# Nanobody edits at a helix and strand surface of an acylphosphatase

The surface covered by the nanobody lay where a helix meets the β-strands of its target, an acylphosphatase from Bacillaceae. All structures and binding effects described here, however plausible, were computed and not measured.

Target sequence: MVKTKLFVHGHVQGVGFRYYAQTKAIHRNIKGFAKNMDNGSVEIVAEGETRQLEAFIDDMKKGSPLAKVKDIEQTECSEEETFSAFDIRY

Starting nanobody: EVQLVESGGGLVQPGGSLRLSCAASGRTSNIKIMAWFRQAPGQEREFVAGIDWGGIIKLYADSVRGRFTNSRDNSKNTLYLQMNSLRAEDTAVYYCAAGRKSNWFLVERADYWDYWGQGTLVTVSS

Predicted structure:
């Protein structure tokens, strides 16, 4: 199990992106959350098996039908929280 | 059969900027990710920044995050590293690397990468 953080930039708020992320996370057994940020990006914390996380990151690159993903910054996750589901946070 | 050639290194004062280039040639169609590594004297090679071939997914070491920017020029098969706010600890030989697989959780391991350049020296000194 590994954990990572993504900041997804582009036209990614108000286009169903967080629900898209949650759907993909459920299918790949990824835990964590997706949260809209004040600067227009979406923060995603994702925890799961390495191969499933790689596939999940590729899903985020594609985005929901109306989203336009321009940039994804992957960084080390400093969250100490353990997750039992993939939540949409506000 | 991929060749990587770095350029743009030099001497710069603390707080200064440099832009490194890595030109890729040969059978580049199989490349999935590229990266910059650096090596200071007496140290192991250290991951600096990674980027997917399309230029969308970017990863930075914590020590350079906010100061260095990775990018790719789609028309030139070239990877760039814009280095701003340079510090003495950034002094190193900088290496370009390319990988045929996109495992973002192994990118910090030097032995993961398939192709390496010869390096370009960056010296940050007053």
């Amino acid at each position: 199990m590994v954990k990572t953080k993504l900041f997804v930039h582009g036209h990614v708020q108000g286009v169903g992106f967080r629900y898209y992320a949650q759907t993909k996370a459920i299918h790949r057994n990824i835990k964590g959350f997706a949260k809209n940020m004040d600067n227009g990006s979406v923060e995603i914390v994702a925890e799961g098996e390495t191969r499933q996380l790689e596939a999940f990151i590729d899903d985020m690159k594609k985005g929901s039908p109306l989203a336009k993903v321009k940039d994804i910054e992957q960084t080390e996750c400093s969250e100490e929280e353990t997750f039992s589901a993939f939540d949409i946070r506000y | 059969e991929v060749q990587l050639v770095e350029s743009g290194g030099g001497l710069v004062q603390p707080g200064g900027s440099l832009r490194l280039s890595c030109a890729a040639s040969g059978r580049t169609s199989n490349i999935k990710i590229m990266a910059w590594f650096r090596q200071a004297p007496g140290q192991e090679r250290e991951f600096v920044a990674g980027i997917d071939w399309g230029g969308i997914i970017k990863l930075y070491a914590d020590s350079v995050r906010g100061r260095f920017t990775n990018s790719r020029d789609n028309s030139k098969n070239t990877l760039y590293l814009q280095m701003n706010s340079l510090r003495a600890e950034d002094t190193a030989v900088y290496y370009c690397a390319a990988g045929r697989k996109s495992n973002w959780f192994l990118v910090e391991r030097a032995d993961y990468w398939d192709y390496w350049g010869q390096g370009t020296l960056v010296t940050v000194s007053s």

Numbering runs sequentially along each chain and follows no antibody scheme. In the starting model, CDR2 formed backbone hydrogen bonds with target strand residues I72 and Q74, while CDR3 lay against the helix around target E54. Each candidate was made by editing the nanobody of the working design, the best so far, and was compared with it.

## 1. D52S

When D52S was applied, predicted binding weakened greatly. Binder D52 in CDR2 had formed a salt bridge with K61 on the target helix, and the serine variant could not be placed reliably. Serine is short and uncharged, which suggested that the charge pair helped anchor the loop. The starting design was kept.

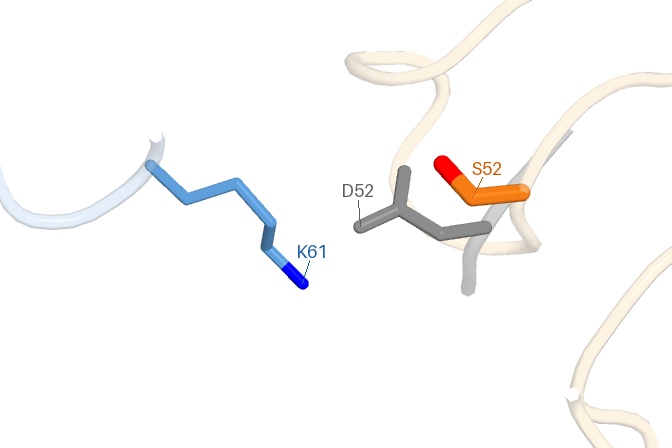
D52S beside target K61, with the old side chain in gray, the new one in orange and the target in blue. Throughout, dashed lines are the polar contacts of just the one model drawn; the text goes by what most predictions agree on, which may be fewer bonds.

## 2. G55E+I56V+I57E

G55E+I56V+I57E lowered predicted affinity sharply and left the binding position uncertain. In CDR2, G55 had grazed target D71, I56 had rested against target K61 and D71, and I57 had met target I57, K61 and I72. Glutamate may have been unwelcome beside an acid or among hydrophobic groups, but the edits were not separated. None was retained.

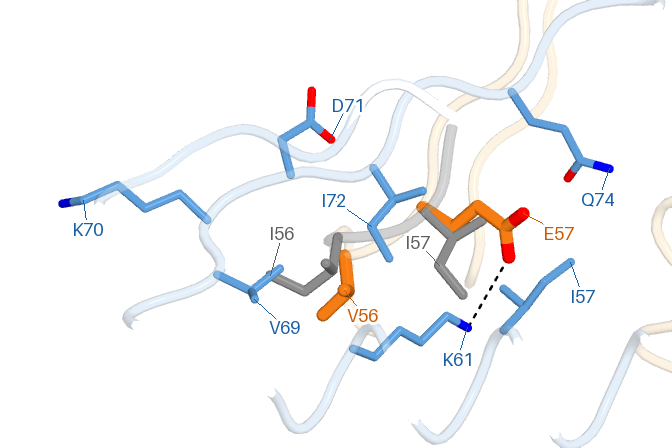
I56V and I57E near target I57, K61, D71 and I72.

## 3. I57L+N103S

I57L+N103S appeared to improve binding in the model. Binder L57 still met target I57 and I72 but no longer K61. In CDR3, N103 had hydrogen-bonded to target E54, whereas the shorter serine only brushed it. These reduced contacts did not explain the gain. Both edits entered the working design.

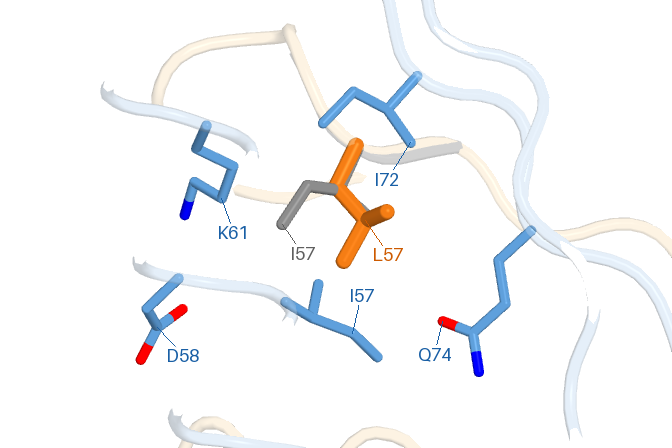
I57L near target I57, K61 and I72.

## 4. L57I+S103T+E108T

With L57I+S103T+E108T, the predicted interaction was undermined. Binder residue 57 exchanged target I72 for K61, T103 leaned on target E54, and T108 removed an acid from beside target E76. Binder W104 lost its side-chain contact with target E54, and F105 its contact with target I57. Those CDR3 losses may have outweighed any relief from repulsion. The edits were dropped.

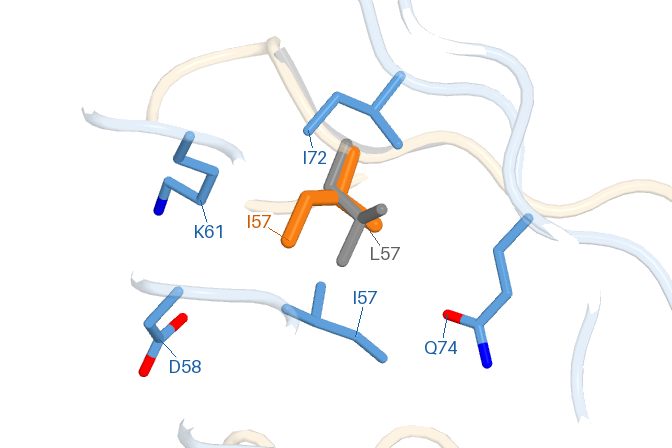
L57I among target I57, K61 and I72.

## 5. K58R+L59D+S103G

Binding was predicted to be far poorer if K58R+L59D+S103G was made, and no dependable arrangement emerged. Binder K58 had formed a salt bridge with target D71 and backbone bonds with I72 and Q74, while L59 lay against target Q74. Arginine preserves charge, but aspartate removes a nonpolar surface and glycine could loosen CDR3. The cause remained unresolved, and the working design stood.

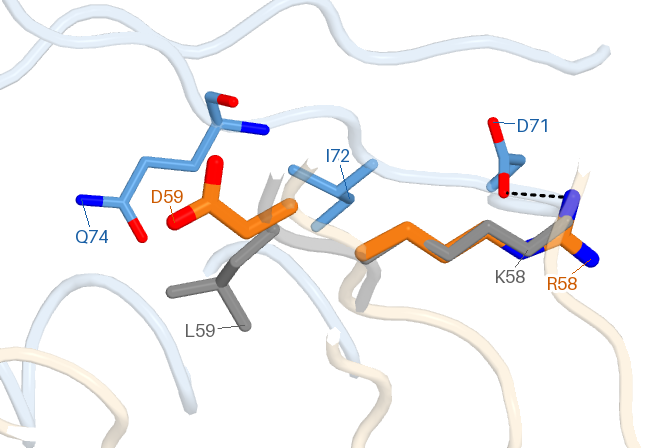
K58R and L59D along target D71, I72 and Q74.

## 6. L57M+S103P+F105W

When L57M+S103P+F105W was applied, modelled binding fell steeply, with no trustworthy placement. Binder F105 had occupied a largely hydrophobic patch formed by target V2, T4, T50, L53, E54 and I57. Tryptophan may have been too large there, although proline could also have distorted CDR3, and methionine altered the CDR2 contact with target I57 and I72. All were discarded.

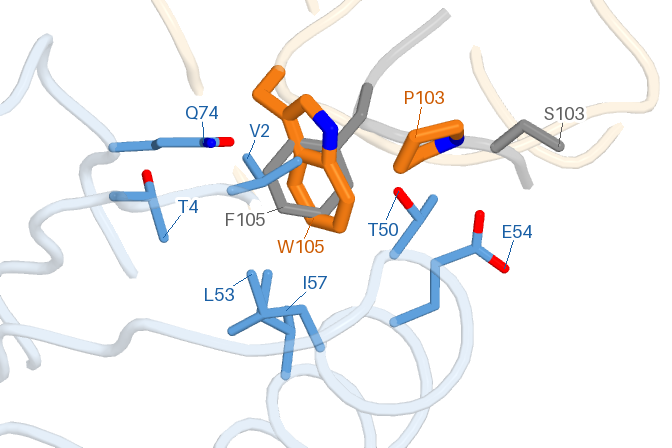
F105W and S103P near target V2, T4, L53, E54 and I57.

## 7. I56Y+K58I+S102A

I56Y+K58I+S102A greatly reduced predicted affinity, and the complex could not be modelled with confidence. Binder I56 and K58 had both bonded to the target strand's backbone, while S102 only skimmed target E54. A bulky ring at 56 and the missing charge opposite target D71 were both possible causes. The working design was unchanged.

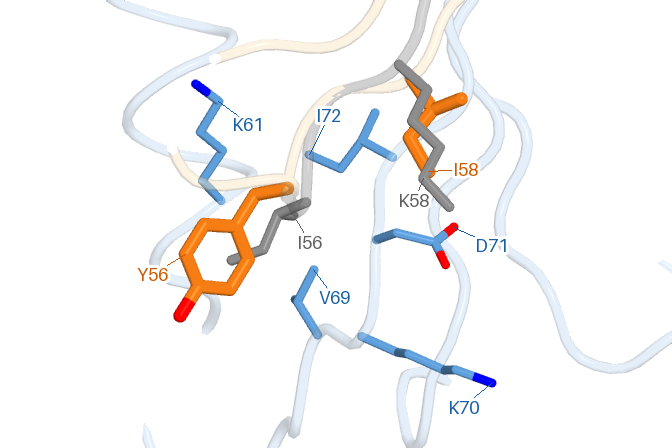
I56Y and K58I near target K61, D71 and I72.

## 8. I56L+L59Y+F105Y

I56L+L59Y+F105Y appeared to impair modelled binding severely. Binder L56 kept its backbone bond, but its side chain moved from target D71 and I72 to K61 and K70. Y59 still met target Q74. Y105 retained only target T50, while binder W104 left target E54 for V2 and T4. The tyrosine hydroxyl may have suited the hydrophobic patch poorly. The candidate was set aside.

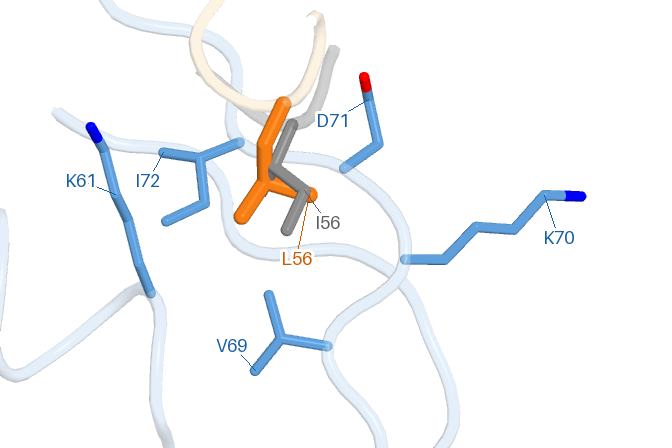
I56L near target K61, K70, D71 and I72.

## 9. D52S+I56P+E108A

D52S+I56P+E108A badly undermined the predicted interaction and left its geometry unresolved. The edits removed the acids facing target K61 and E76 and put proline, which lacks a backbone NH, into the segment paired with target I72. D52S alone had already been enough for such a result, so little could be learned about its companions. None was carried forward.

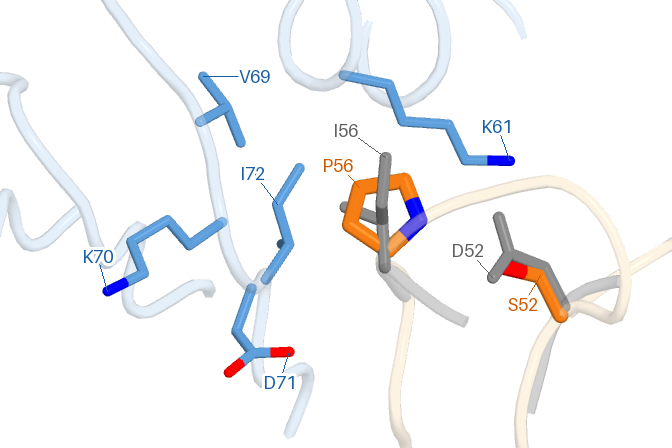
I56P and D52S near target K61, D71 and I72.

## 10. L57F+L59K+F105I

If L57F+L59K+F105I was made, binding was expected to be much poorer. Binder F57 additionally reached target L6 and Q74, and K59 stayed against Q74. However, I105 lost target T4 and I57, and binder W104 let go of target E54, although S103 gained a hydrogen bond to it. Broader CDR2 contact apparently did not offset the changes in CDR3. The edits were rejected.

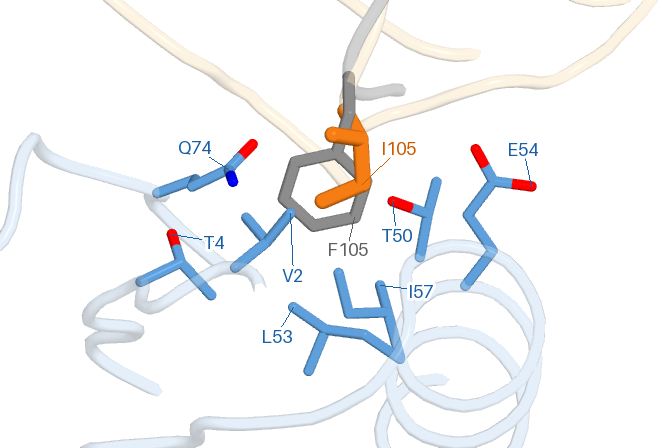
F105I against target V2, T4, T50, L53, E54 and I57.

## 11. G54D+L57I+S102L

When G54D+L57I+S102L was applied, predicted binding strengthened. Binder G54 had made no consistent contact, whereas D54 gave target K61 a second salt bridge. The restored binder I57 met target I57, K61 and I72, and L102, like serine, only grazed target E54. Binder S103 also gained a hydrogen bond to that glutamate. The added charge pair was a plausible but unisolated cause. This became the working design.

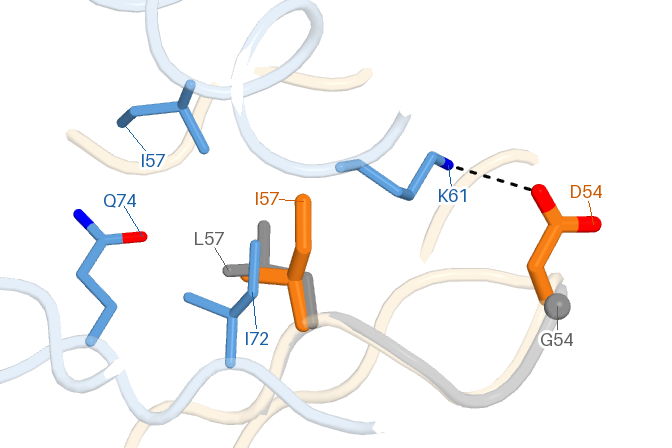
L57I and G54D near target I57, K61 and I72.

## 12. I56L+I57V+W104F

I56L+I57V+W104F lowered predicted affinity. Binder L56 lost target D71, and the smaller V57 no longer reached target I57. In CDR3, F104 touched target I57 and Q74 but lacked the backbone hydrogen bond that W104 had made to target E54. Any of these losses could have contributed, and the edits were not kept.

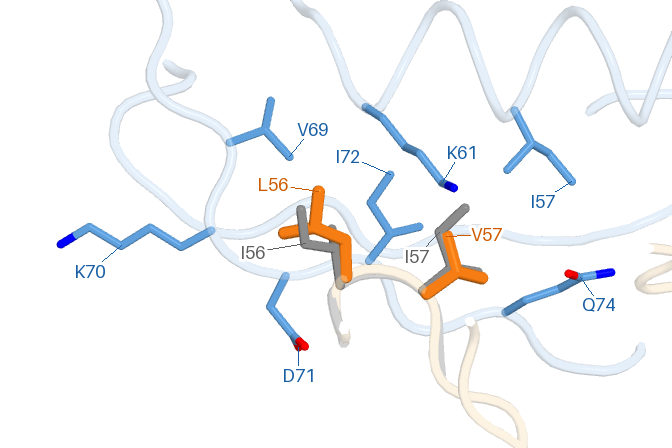
I56L and I57V near target I57, K61, D71 and I72.

## 13. K58E+L59N

K58E+L59N appeared to impair binding greatly in the prediction, which gave no reliable placement. Glutamate put a negative charge where binder K58 had paired with target D71, and asparagine replaced the leucine lying against target Q74. Repulsion and lost nonpolar contact were both reasonable explanations. The working design remained.

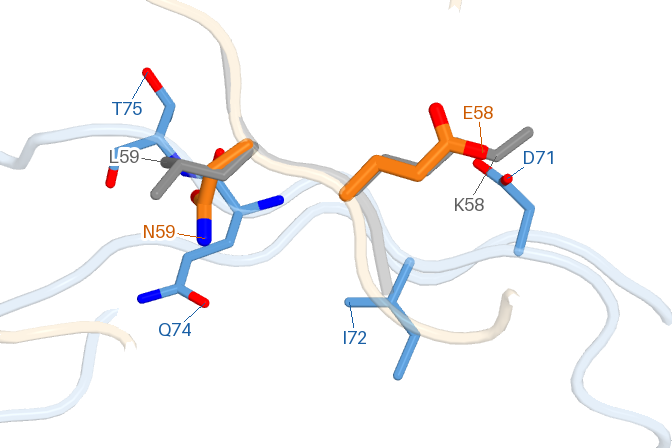
K58E and L59N, laid onto the earlier design's pose, beside target D71, I72, Q74 and T75.

## 14. W104R

Due to W104R, the predicted interaction was reinforced. Tryptophan had offered a backbone bond to target E54 and contact with Q74. Arginine kept both, touched target I57, bonded to the backbone of E54 and formed salt bridges with E54 and D58. Its long, positive side chain apparently suited this acidic stretch of helix, despite the nearby target K61 and the loss of binder K58's bridge to target D71. The edit was carried forward.

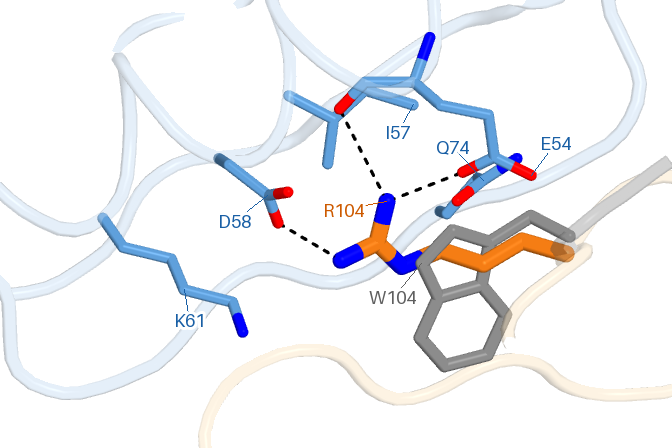
W104R among target E54, I57, D58, K61 and Q74.

## 15. I56Y

Binding was computed to be far poorer if I56Y was made. Tyrosine kept the backbone bond to target I72 and contact with K61, but lost D71. Binder framework residues Y60 and D62 gained hydrogen bonds around target Q74 and T75, without rescuing the candidate. The large ring probably fitted this site less well than compact, β-branched isoleucine, which was retained.

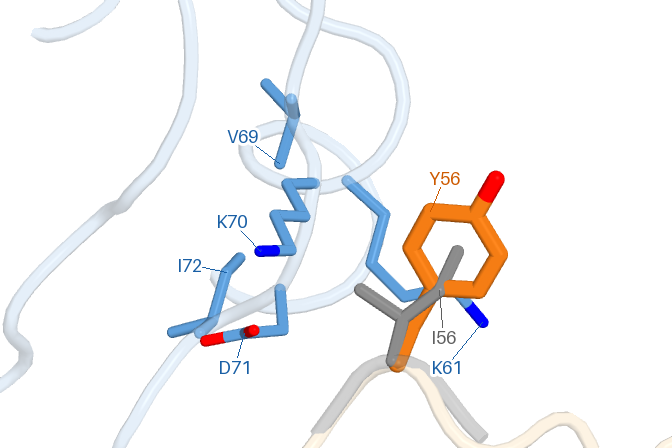
I56Y near target K61, D71 and I72.

## 16. G99A+E108K+Y112L

When G99A+E108K+Y112L was applied to CDR3, modelled binding strengthened. Binder E108 had sat near the similarly charged target loop residue E76, and lysine formed a salt bridge with it instead. Binder residues 99 and 112 made no persistent target contact before or after. The charge reversal was the most direct explanation, although effects on loop shape could not be excluded. All three edits joined the working design.

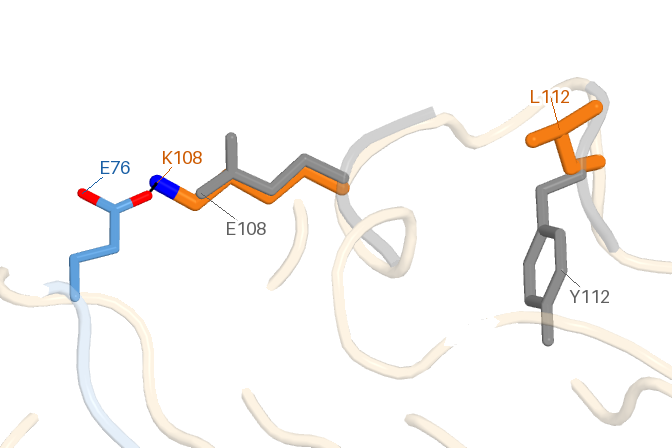
E108K and Y112L, shown with target E76.

## 17. D54Y+K58N+R104Y

D54Y+K58N+R104Y lowered predicted affinity markedly. Binder Y54 lost the salt bridge to target K61. Y104 touched target I57 and hydrogen-bonded to D58, but gave up arginine's bridges to E54 and D58. Binder N58 preserved the strand pairing and added a hydrogen bond to target D71. Neutral groups seemed poor substitutes for the charge pairs along the helix, and the edits were dropped.

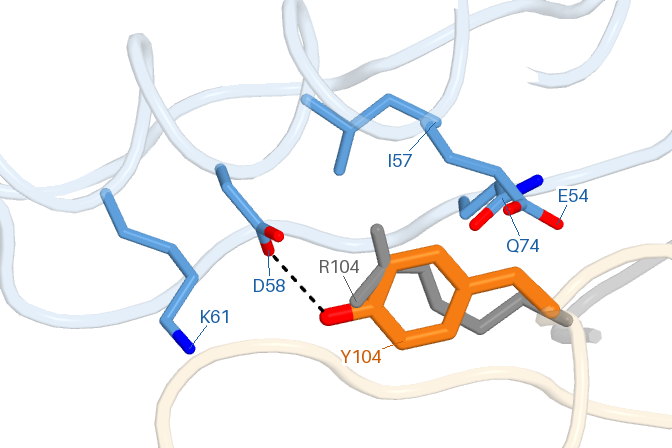
R104Y near target E54, I57, D58 and K61.

## 18. F105L+K108T

F105L+K108T appeared to impair binding in the model. Binder L105 gained target T50 but lost V2 and I57, suggesting that leucine spanned the patch less fully than phenylalanine. T108 only brushed target E76, where lysine had formed a salt bridge. Their shares of the decline were not separated, and neither was kept.

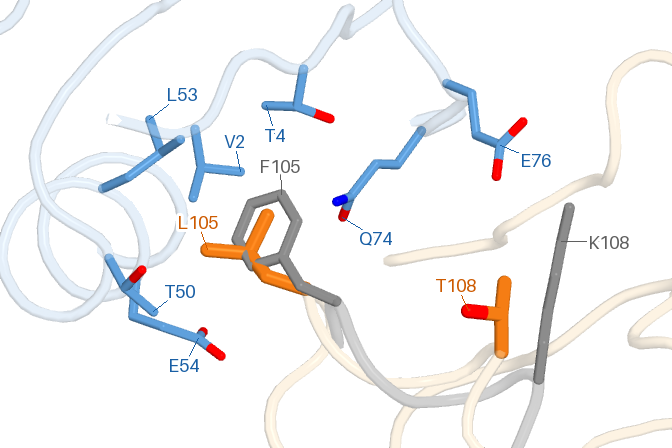
F105L and K108T near target V2, T4, L53, E54 and E76.

## The final design and what the target favored

Candidate 16 was the best overall, with a confidently modelled interface and far better predicted binding than the start. It carried G54D+G99A+S102L+N103S+W104R+E108K+Y112L, with binder residue 57 returned to isoleucine.

Final nanobody: EVQLVESGGGLVQPGGSLRLSCAASGRTSNIKIMAWFRQAPGQEREFVAGIDWDGIIKLYADSVRGRFTNSRDNSKNTLYLQMNSLRAEDTAVYYCAAARKLSRFLVKRADLWDYWGQGTLVTVSS

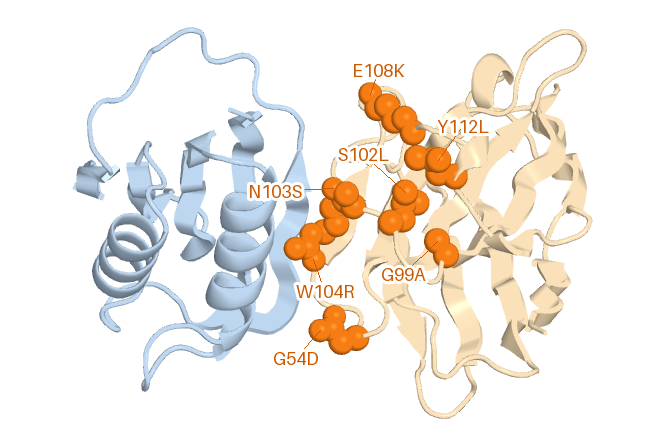
The final complex, with the target in pale blue, the binder in pale orange and side chains that differ from the start as orange spheres.

The predictions favored a binder that paired its backbone with the target strand and matched the surrounding charges. In CDR2, this meant aspartates at 52 and 54 facing target K61, isoleucine at 56, an aliphatic side chain at 57, and backbone bonds from 56 and 58 to target I72 and Q74. In CDR3, it meant arginine at 104 for target E54 and D58, phenylalanine at 105 for the patch around target V2, T4, L53 and I57, and probably lysine at 108 for target E76.

Single edits supported only the preferences at binder positions 52, 56 and 104, and the rest were inferred from combinations. The predictions argued most clearly against removing the acid at 52 or placing tyrosine at 56. More tentatively, they disfavored acids at 57 to 59 and any tested replacement for phenylalanine at 105.